Antibody Fv variants against the transcriptional activator HlyU

The target is the transcriptional activator HlyU from Alphaproteobacteria, or possibly one domain of it. The binding site covers one face of a helix and the strands and loops beside it. All structures and changes in binding described here come from computation, and none has been measured.

Target sequence: MAGFFSNLFGGGNKDGRPAPAETVEYNGYHITPEPLADGGQFRIAALIECDVGGERKSHQLIRADVLSDYDAAVEASLSKARQAIDQQGTALFD

Starting Fv: VH: QVQLVQSGAEVKKPGASVKVSCKASGYTSKSYLIHWVRQAPGQGLEWMGYINPNGGFKKYNEKFKGKATMTSDTSASTAYMELSSLRSDDTAVYYCARAELGDNYLDYWGQGTTVTVSS VL: DIVMTQSPSTLSASVGDRVTITCKASQSIVRLLAWYQQKPGKAPKLLISEASRLQSGVPSRFSGSGSGTEFTLTISSLQPDDFATYFCQQYFERMPTFGQGTKLEIK

The two are predicted to dock like this:
Amino acid sequence: MAGFFSNLFGGGNKDGRPAPAETVEYNGYHITPEPLADGGQFRIAALIECDVGGERKSHQLIRADVLSDYDAAVEASLSKARQAIDQQGTALFD
Amino acid sequence: QVQLVQSGAEVKKPGASVKVSCKASGYTSKSYLIHWVRQAPGQGLEWMGYINPNGGFKKYNEKFKGKATMTSDTSASTAYMELSSLRSDDTAVYYCARAELGDNYLDYWGQGTTVTVSS
Amino acid sequence: DIVMTQSPSTLSASVGDRVTITCKASQSIVRLLAWYQQKPGKAPKLLISEASRLQSGVPSRFSGSGSGTEFTLTISSLQPDDFATYFCQQYFERMPTFGQGTKLEIK
Repeated sequence: MAGFFSNLFGGGNKDGRPAPAETVEYNGYHITPEPLADGGQFRIAALIECDVGGERKSHQLIRADVLSDYDAAVEASLSKARQAIDQQGTALFD
Repeated sequence: QVQLVQSGAEVKKPGASVKVSCKASGYTSKSYLIHWVRQAPGQGLEWMGYINPNGGFKKYNEKFKGKATMTSDTSASTAYMELSSLRSDDTAVYYCARAELGDNYLDYWGQGTTVTVSS
Repeated sequence: DIVMTQSPSTLSASVGDRVTITCKASQSIVRLLAWYQQKPGKAPKLLISEASRLQSGVPSRFSGSGSGTEFTLTISSLQPDDFATYFCQQYFERMPTFGQGTKLEIK
């Protein structure tokens, strides 16, 4: 287990919600992993954004999967976000 | 009930091409991909790629780029895979299989199409 | 590419035995692993997704566990219908890969 900020706080505030991880650009989309604290584990989640027709669109990806390791949850969140983009393109925002 | 019904067995000569079909029924295709997986005689399973019938988005295993072409006809609820420039080592069973969008595990499979390439 | 390695390649067992098949990933796949059963001449059938989530219609004697790089499929009391080849598959990467298979034979 090796987290950038020693998963003690997950970069979040006292309400147990960790701060989002670094935003990654993928094929013109911006992915911000934001694993959600859930009973001592982290739920796989990410915000996916893209400019479509001059308007910033967003999609909140939230999965049922939970993991005890924050860095693993970030990796899985990114992986699932990239797959959603590959499979749907801008239809993701409909 | 979900069904994927594939076209029948094919025997081809080297250099020919073949187009395998996969007709889906028992579900709405809007939320699902069709994957293609091959199994050479006596071998394991090898992922070839997927197609999203809605919008035509595709991903190929790099090994099969230039060999395989995936298409779909949503009005016929049918996905296709064409193999070009066939060689004897293209002899295999070719499966189509369904996956929910966002996941790449394969919950329903077609019965397989045997393609035999012999001179 | 994430390499999936199954062990053993062949397993001999008797009806009623508890059997365990192992799948090892070359890097962490979190819990994004599926198990399939294949009988000769038939298509694979999904047994388990998400390392441990049993598919509808699959007998409860099948179970899966693991996370990260090591995973197991367990059959708690082997039945005659369970003699088959079993494959694991990772779906963490955009390119899924399969293990080479484990053939479960009658002893």

Numbering is sequential along each chain and follows no antibody scheme. Binder residues are marked VH or VL, and unmarked residues belong to the target. In the starting model, VH gathers around Q87 at the end of the helix and reaches the basic pair R63 and K80, while VL lies along the helix and the loop carrying D65 and L67. Each mutant is made from and compared with the current lead, initially the starting Fv.

N to E at position 52 of VH is worth a look, because it is predicted to impair binding severely. The CDR-H2 asparagine hydrogen bonds to the backbone of Q87. Glutamate is longer, charged and unable to donate a side-chain hydrogen bond, which may matter, but the mutant cannot be placed reliably on the target. VH N52 stays.

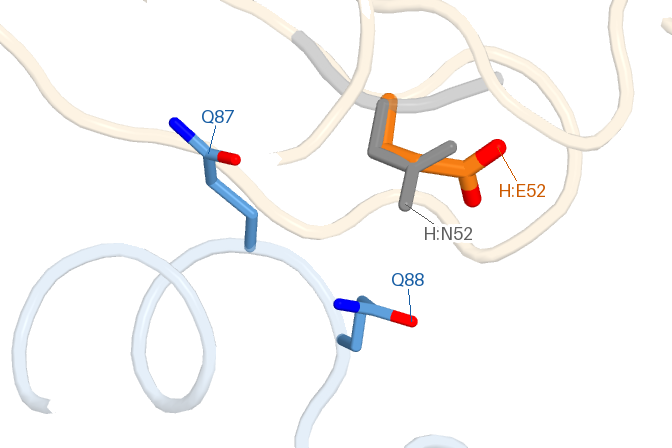
N to E at VH position 52, overlaid on the earlier pose, with the old side chain gray, the new one orange and target Q87 and Q88 blue. Throughout, dashed lines are the polar contacts of just the one model drawn; a bond that most other predictions lack is treated as absent in the text.

Following G to Y at position 102 of VH, the target is expected to be bound about as well as by the current lead. This CDR-H3 residue keeps its backbone hydrogen bonds to K80 and Q87, and now also rests against L61, R63 and A84 and hydrogen bonds to Q88. However, VH L101 leaves Q88 and VL L32 leaves K80, perhaps cancelling the benefit. The substitution is not adopted.

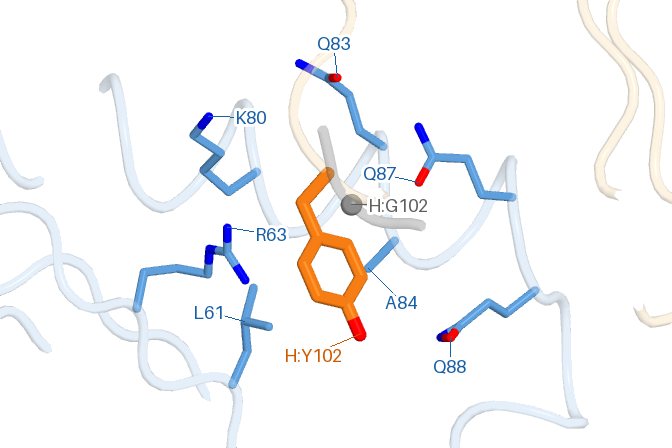
G to Y at VH position 102, with target L61, R63, K80, A84, Q87 and Q88.

For N to Q at position 104 of VH, the predicted consequence for binding is little or no difference. Hydrogen bonds to Q83 and Q87 give way to simple packing against Q83, and VL R94 settles against D86. Those bonds therefore seem dispensable with a similar side chain in place. The lead keeps asparagine.

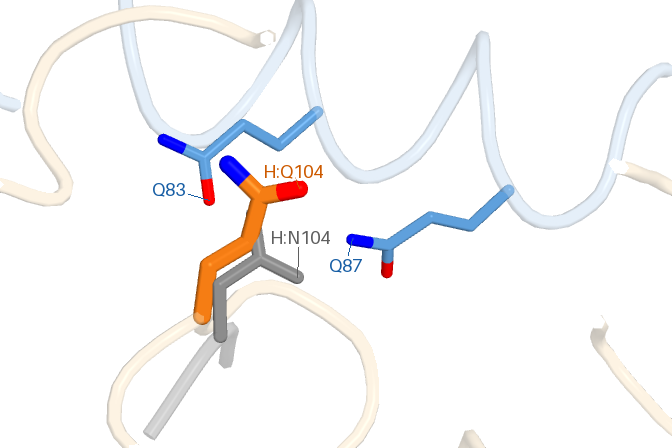
N to Q at VH position 104, with target Q83 and Q87.

The sequence containing F to I at position 57 of VH is predicted to bind more tightly, and becomes the current lead. In CDR-H2, phenylalanine covers Q87, Q88 and G89, while isoleucine meets only the glutamines. Target R63 gains a salt bridge from VH E100 and a backbone hydrogen bond from VH L101. VL L32 shifts from K80 to A76, VH G102 loses its bond to K80, and VL R94 stops packing against Y26. The smaller side chain may let the Fv seat itself more favorably.

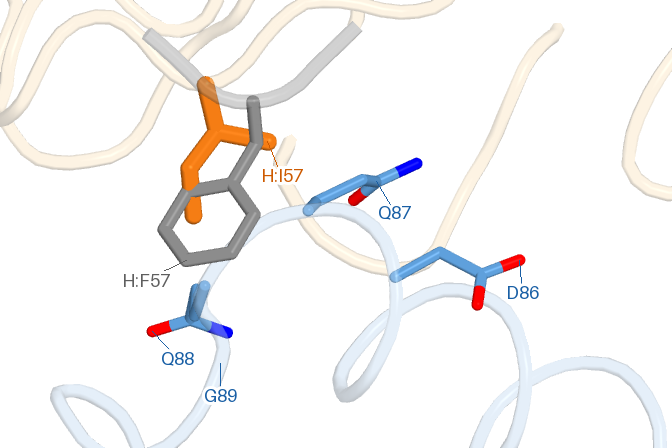
F to I at VH position 57, with target D86, Q87, Q88 and G89.

Given N to Y at position 104 of VH, the mutant is expected to fall far short of the current lead in binding. Tyrosine leans on Q83 without the hydrogen bonds to Q83 and Q87, while VH E100 loses its salt bridge to R63 and VL L32 leaves A76. Glutamine gives up the same hydrogen bonds harmlessly, so the bulky ring is the likelier cause. The mutant is dropped.

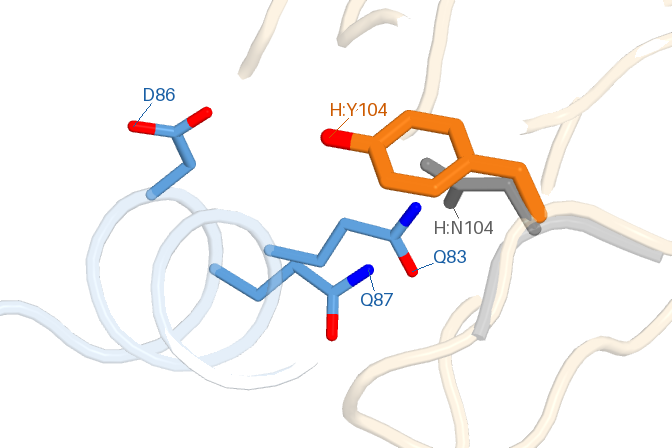
N to Y at VH position 104, with target Q83, D86 and Q87.

R to N at position 31 of VL deserves a look, because it improves predicted binding. Both residues lie against L67 from CDR-L1 and nothing changes elsewhere, so the contacts do not explain the gain. The substitution joins the current lead.

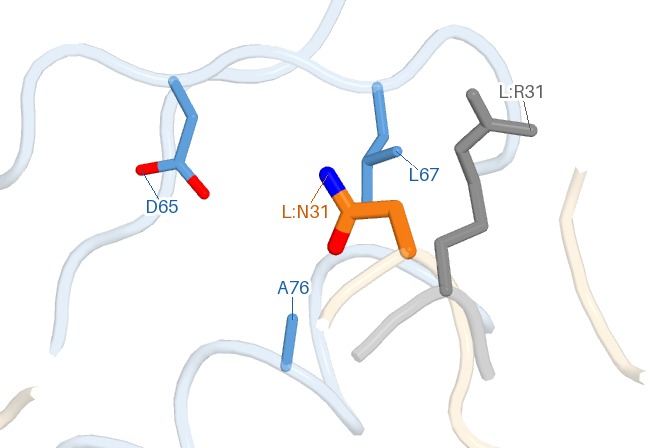
R to N at VL position 31, with target D65, L67 and A76.

Following L to F at position 32 of VL, modelled binding stays level with the current lead. Leucine only grazes S79 and K80, whereas the ring sits against A76 and K80. VH G102 gains backbone hydrogen bonds to R63 and K80, but VH L101 loses its bond to R63, and VL V30 leaves A72 to replace VL N31 at L67. These exchanges appear to balance, and leucine remains.

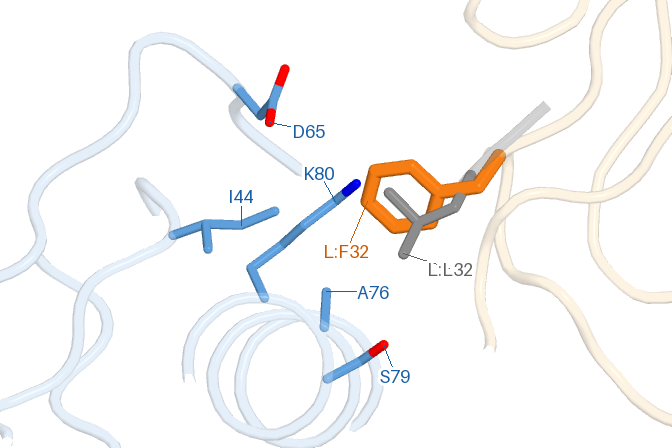
L to F at VL position 32, with target A76, S79 and K80.

For N to Y at position 52 of VH, the computed consequence is a large loss of binding. Tyrosine lies against Q88 instead of bonding to the Q87 backbone, and VL F92 loses its backbone hydrogen bond to Q83. A large ring seems unable to stand in for the short amide, and the lead is unchanged.

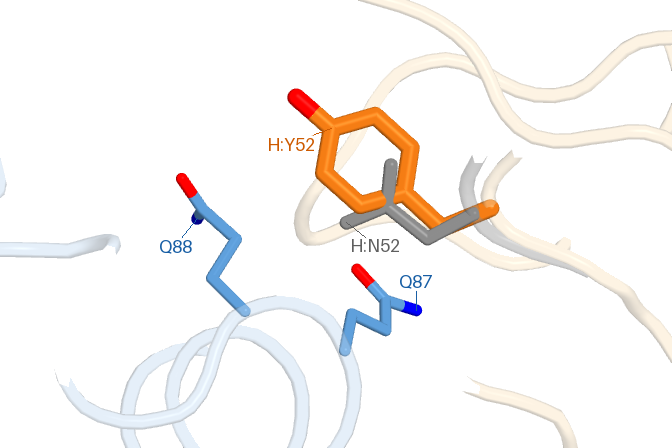
N to Y at VH position 52, with target Q87 and Q88.

The sequence containing N to T at position 52 of VH is predicted to bind more loosely. Threonine hardly reaches Q87, and both the VH L101 bond to R63 and a salt bridge from VL E50 to K80 disappear. Although small and polar, it apparently lacks the reach to bond to the target backbone. Asparagine is retained.

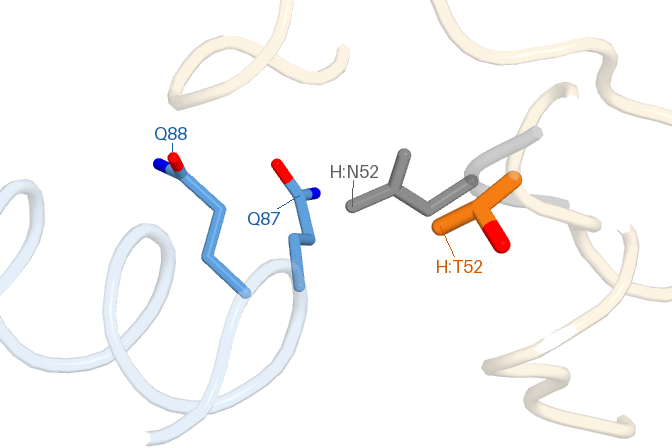
N to T at VH position 52, with target Q87 and Q88.

Given G to Y at position 102 of VH, now alongside VH I57 and VL N31, the mutant is expected to surpass the current lead in binding. The ring again covers L61, R63 and A84, a surface that glycine has no side chain to fill, and the backbone bond to Q87 holds. The VH L101 bond to R63 and the VL E50 bridge to K80 are lost, and the backbone bond to Q83 passes from VL F92 to VL E93. This time VH L101 does not lose contact with Q88, which may help explain the different result. Tyrosine is carried forward.

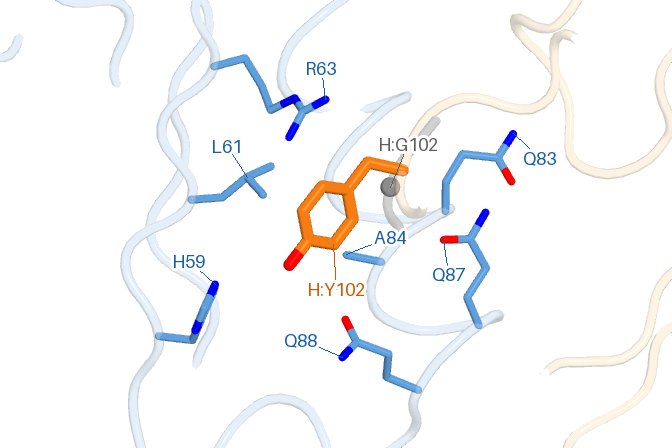
G to Y at VH position 102, with target L61, R63, A84 and Q87.

Y to H at position 91 of VL merits a look, because it is predicted to weaken binding. The CDR-L3 tyrosine only brushes S79 and Q83. Histidine makes a backbone hydrogen bond to Q83, as does VL F92 in place of VL E93. VH Y102 adds contacts with K80 and Q88, while VH D103 stops packing against K80. These shifts give no clear reason for the loss, and tyrosine stays.

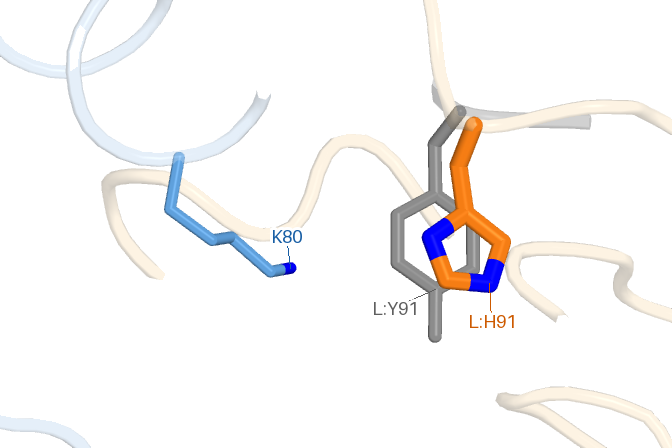
Y to H at VL position 91, with target K80.

Following E to R at position 50 of VL, the target is expected to be bound far worse than by the current lead. The CDR-L2 glutamate sits near the like-charged D65, and arginine turns that into a salt bridge. Among other rearrangements, however, VH L101 loses its packing against Q87 and VH D103 against K80. A long cation may fit poorly so near the basic R63 and K80. Glutamate is kept.

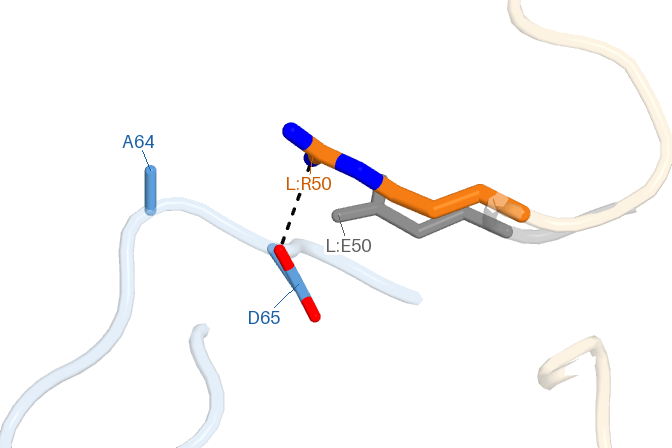
E to R at VL position 50, with target A64 and D65.

For K to H at position 59 of VH together with M to P at position 95 of VL, the predicted consequence is a gain in binding. Lysine scarcely meets D86, whereas histidine rests against it and hydrogen bonds to its backbone. Neither residue at VL position 95 keeps a lasting hold on the target, though proline might stiffen CDR-L3, where the bond to Q83 returns from VL E93 to VL F92. The two effects cannot be separated, and both substitutions enter the current lead.

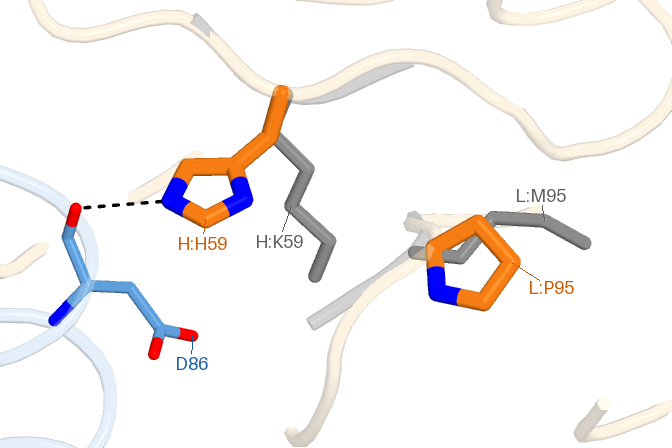
K to H at VH position 59 and M to P at VL position 95, with target D86.

The sequence containing V to N at position 30 of VL is modelled as binding much more loosely. In the current lead, valine sits against A72 and E75 on the helix. Asparagine turns to L67, which VL N31 releases, and VL F92 stops packing against S79. New contacts from VH Y102 to K80 and Q88 do not compensate. This patch seems to prefer a compact nonpolar group, and valine remains.

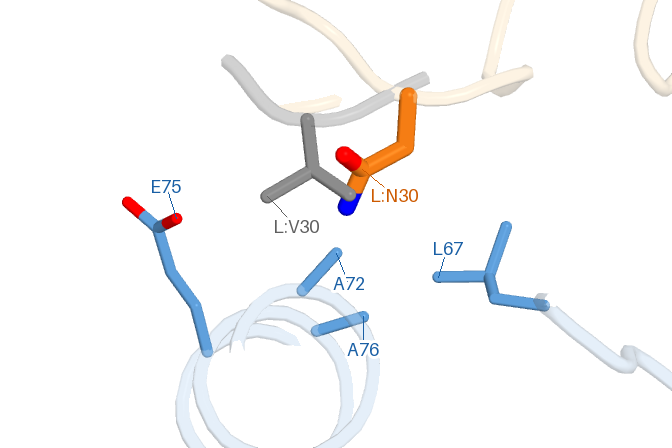
V to N at VL position 30, with target L67, A72, E75 and A76.

Given D to K at position 103 of VH, the mutant is expected to fall far below the current lead in binding. Aspartate forms salt bridges with both R63 and K80, despite lying close to D65. Lysine would probably repel that basic pair, although the model offers no dependable arrangement for this complex. The substitution is discarded.

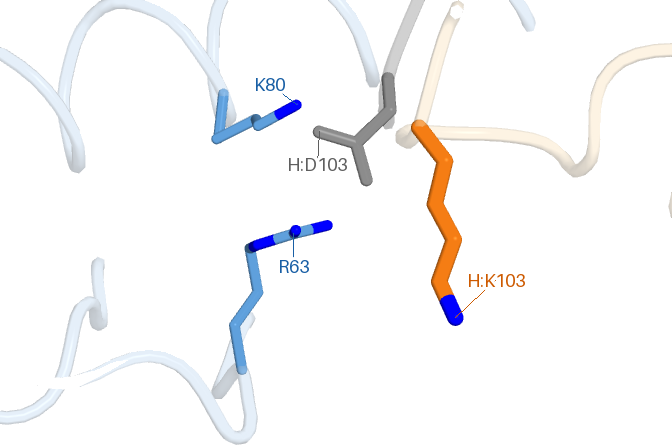
D to K at VH position 103, with target R63 and K80.

L to I at position 32 of VL is worth a look, because it hardly moves predicted binding. The side chain trades K80 for A76. Salt bridges form from VL E50 to K80 and from VL R53 to D65, while VL N31 leaves L67. The position appears to accept several hydrophobic shapes, and the lead keeps leucine.

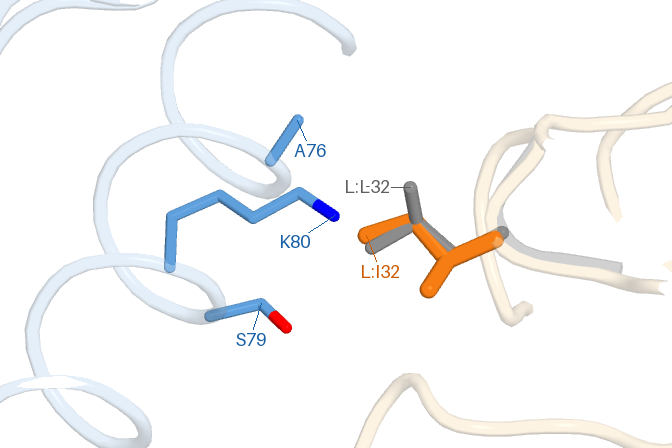
L to I at VL position 32, with target A76, S79 and K80.

Following Y to F at position 102 of VH, the target is predicted to be bound about as well as by the current lead. Phenylalanine preserves the packing against L61, R63 and A84 and the backbone bond to Q87, suggesting that the ring matters more than the hydroxyl. Tyrosine stays.

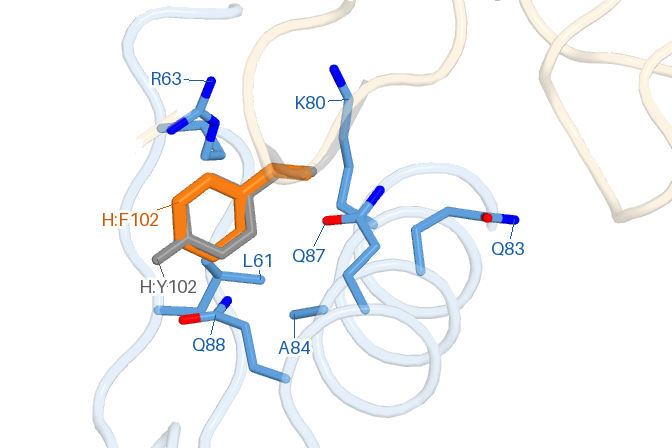
Y to F at VH position 102, with target L61, R63, A84 and Q87.

For L to H at position 33 of VH, the computed consequence is a steep loss of binding. The CDR-H1 leucine presses against Q87, whereas histidine only skims D65. VH I57 also leaves Q87 and VH L101 leaves Q88, so the polar ring may unseat the hydrophobic cluster at the helix end. Leucine is retained.

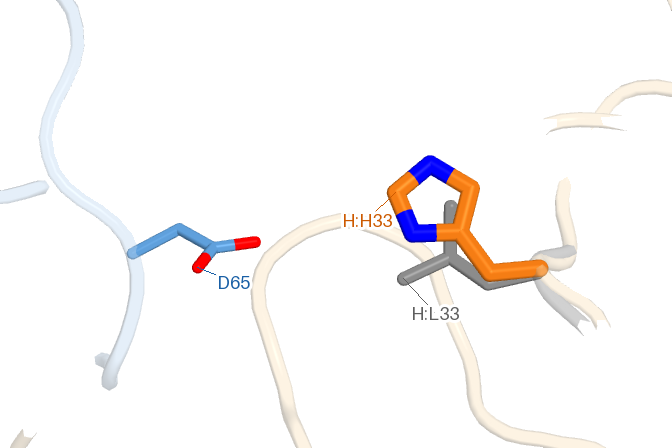
L to H at VH position 33, with the earlier binder overlaid on the new pose beside target D65.

The best design overall carries VH I57, VH H59, VH Y102, VL N31 and VL P95. It is predicted to bind far better than the starting Fv, and its interface is modelled with confidence.

Final Fv: VH: QVQLVQSGAEVKKPGASVKVSCKASGYTSKSYLIHWVRQAPGQGLEWMGYINPNGGIKHYNEKFKGKATMTSDTSASTAYMELSSLRSDDTAVYYCARAELYDNYLDYWGQGTTVTVSS VL: DIVMTQSPSTLSASVGDRVTITCKASQSIVNLLAWYQQKPGKAPKLLISEASRLQSGVPSRFSGSGSGTEFTLTISSLQPDDFATYFCQQYFERPPTFGQGTKLEIK

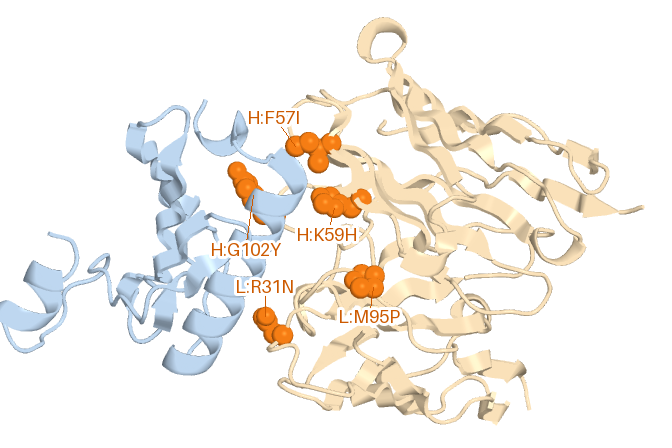
The whole final complex, with the target pale blue, the binder pale orange and the side chains that differ from the start as orange spheres.

The predictions favor a binder that encloses the helix end at Q87 and Q88. That means aliphatic side chains at VH L33 and VH I57, alongside VH Y50 and VH L101, with the short amide of VH N52 bonding to the target backbone. In CDR-H3 they favor an acid at VH position 103 to meet R63 and K80, an amide at VH position 104 and, in a suitable background, an aromatic ring at VH position 102 over L61, R63 and A84. VH H59, beside D86, is supported only as a pair with VL P95. Elsewhere in VL they favor valine at position 30, asparagine over arginine at 31 and tyrosine over histidine at 91, while 32 accepts leucine, isoleucine or phenylalanine.

The predictions argue against replacing VH N52, adding a bulky ring at VH position 104, or making VH position 33 or VL position 30 polar. They also disfavor positive charge at VH position 103 and at VL position 50, even though the latter offers a salt bridge with D65.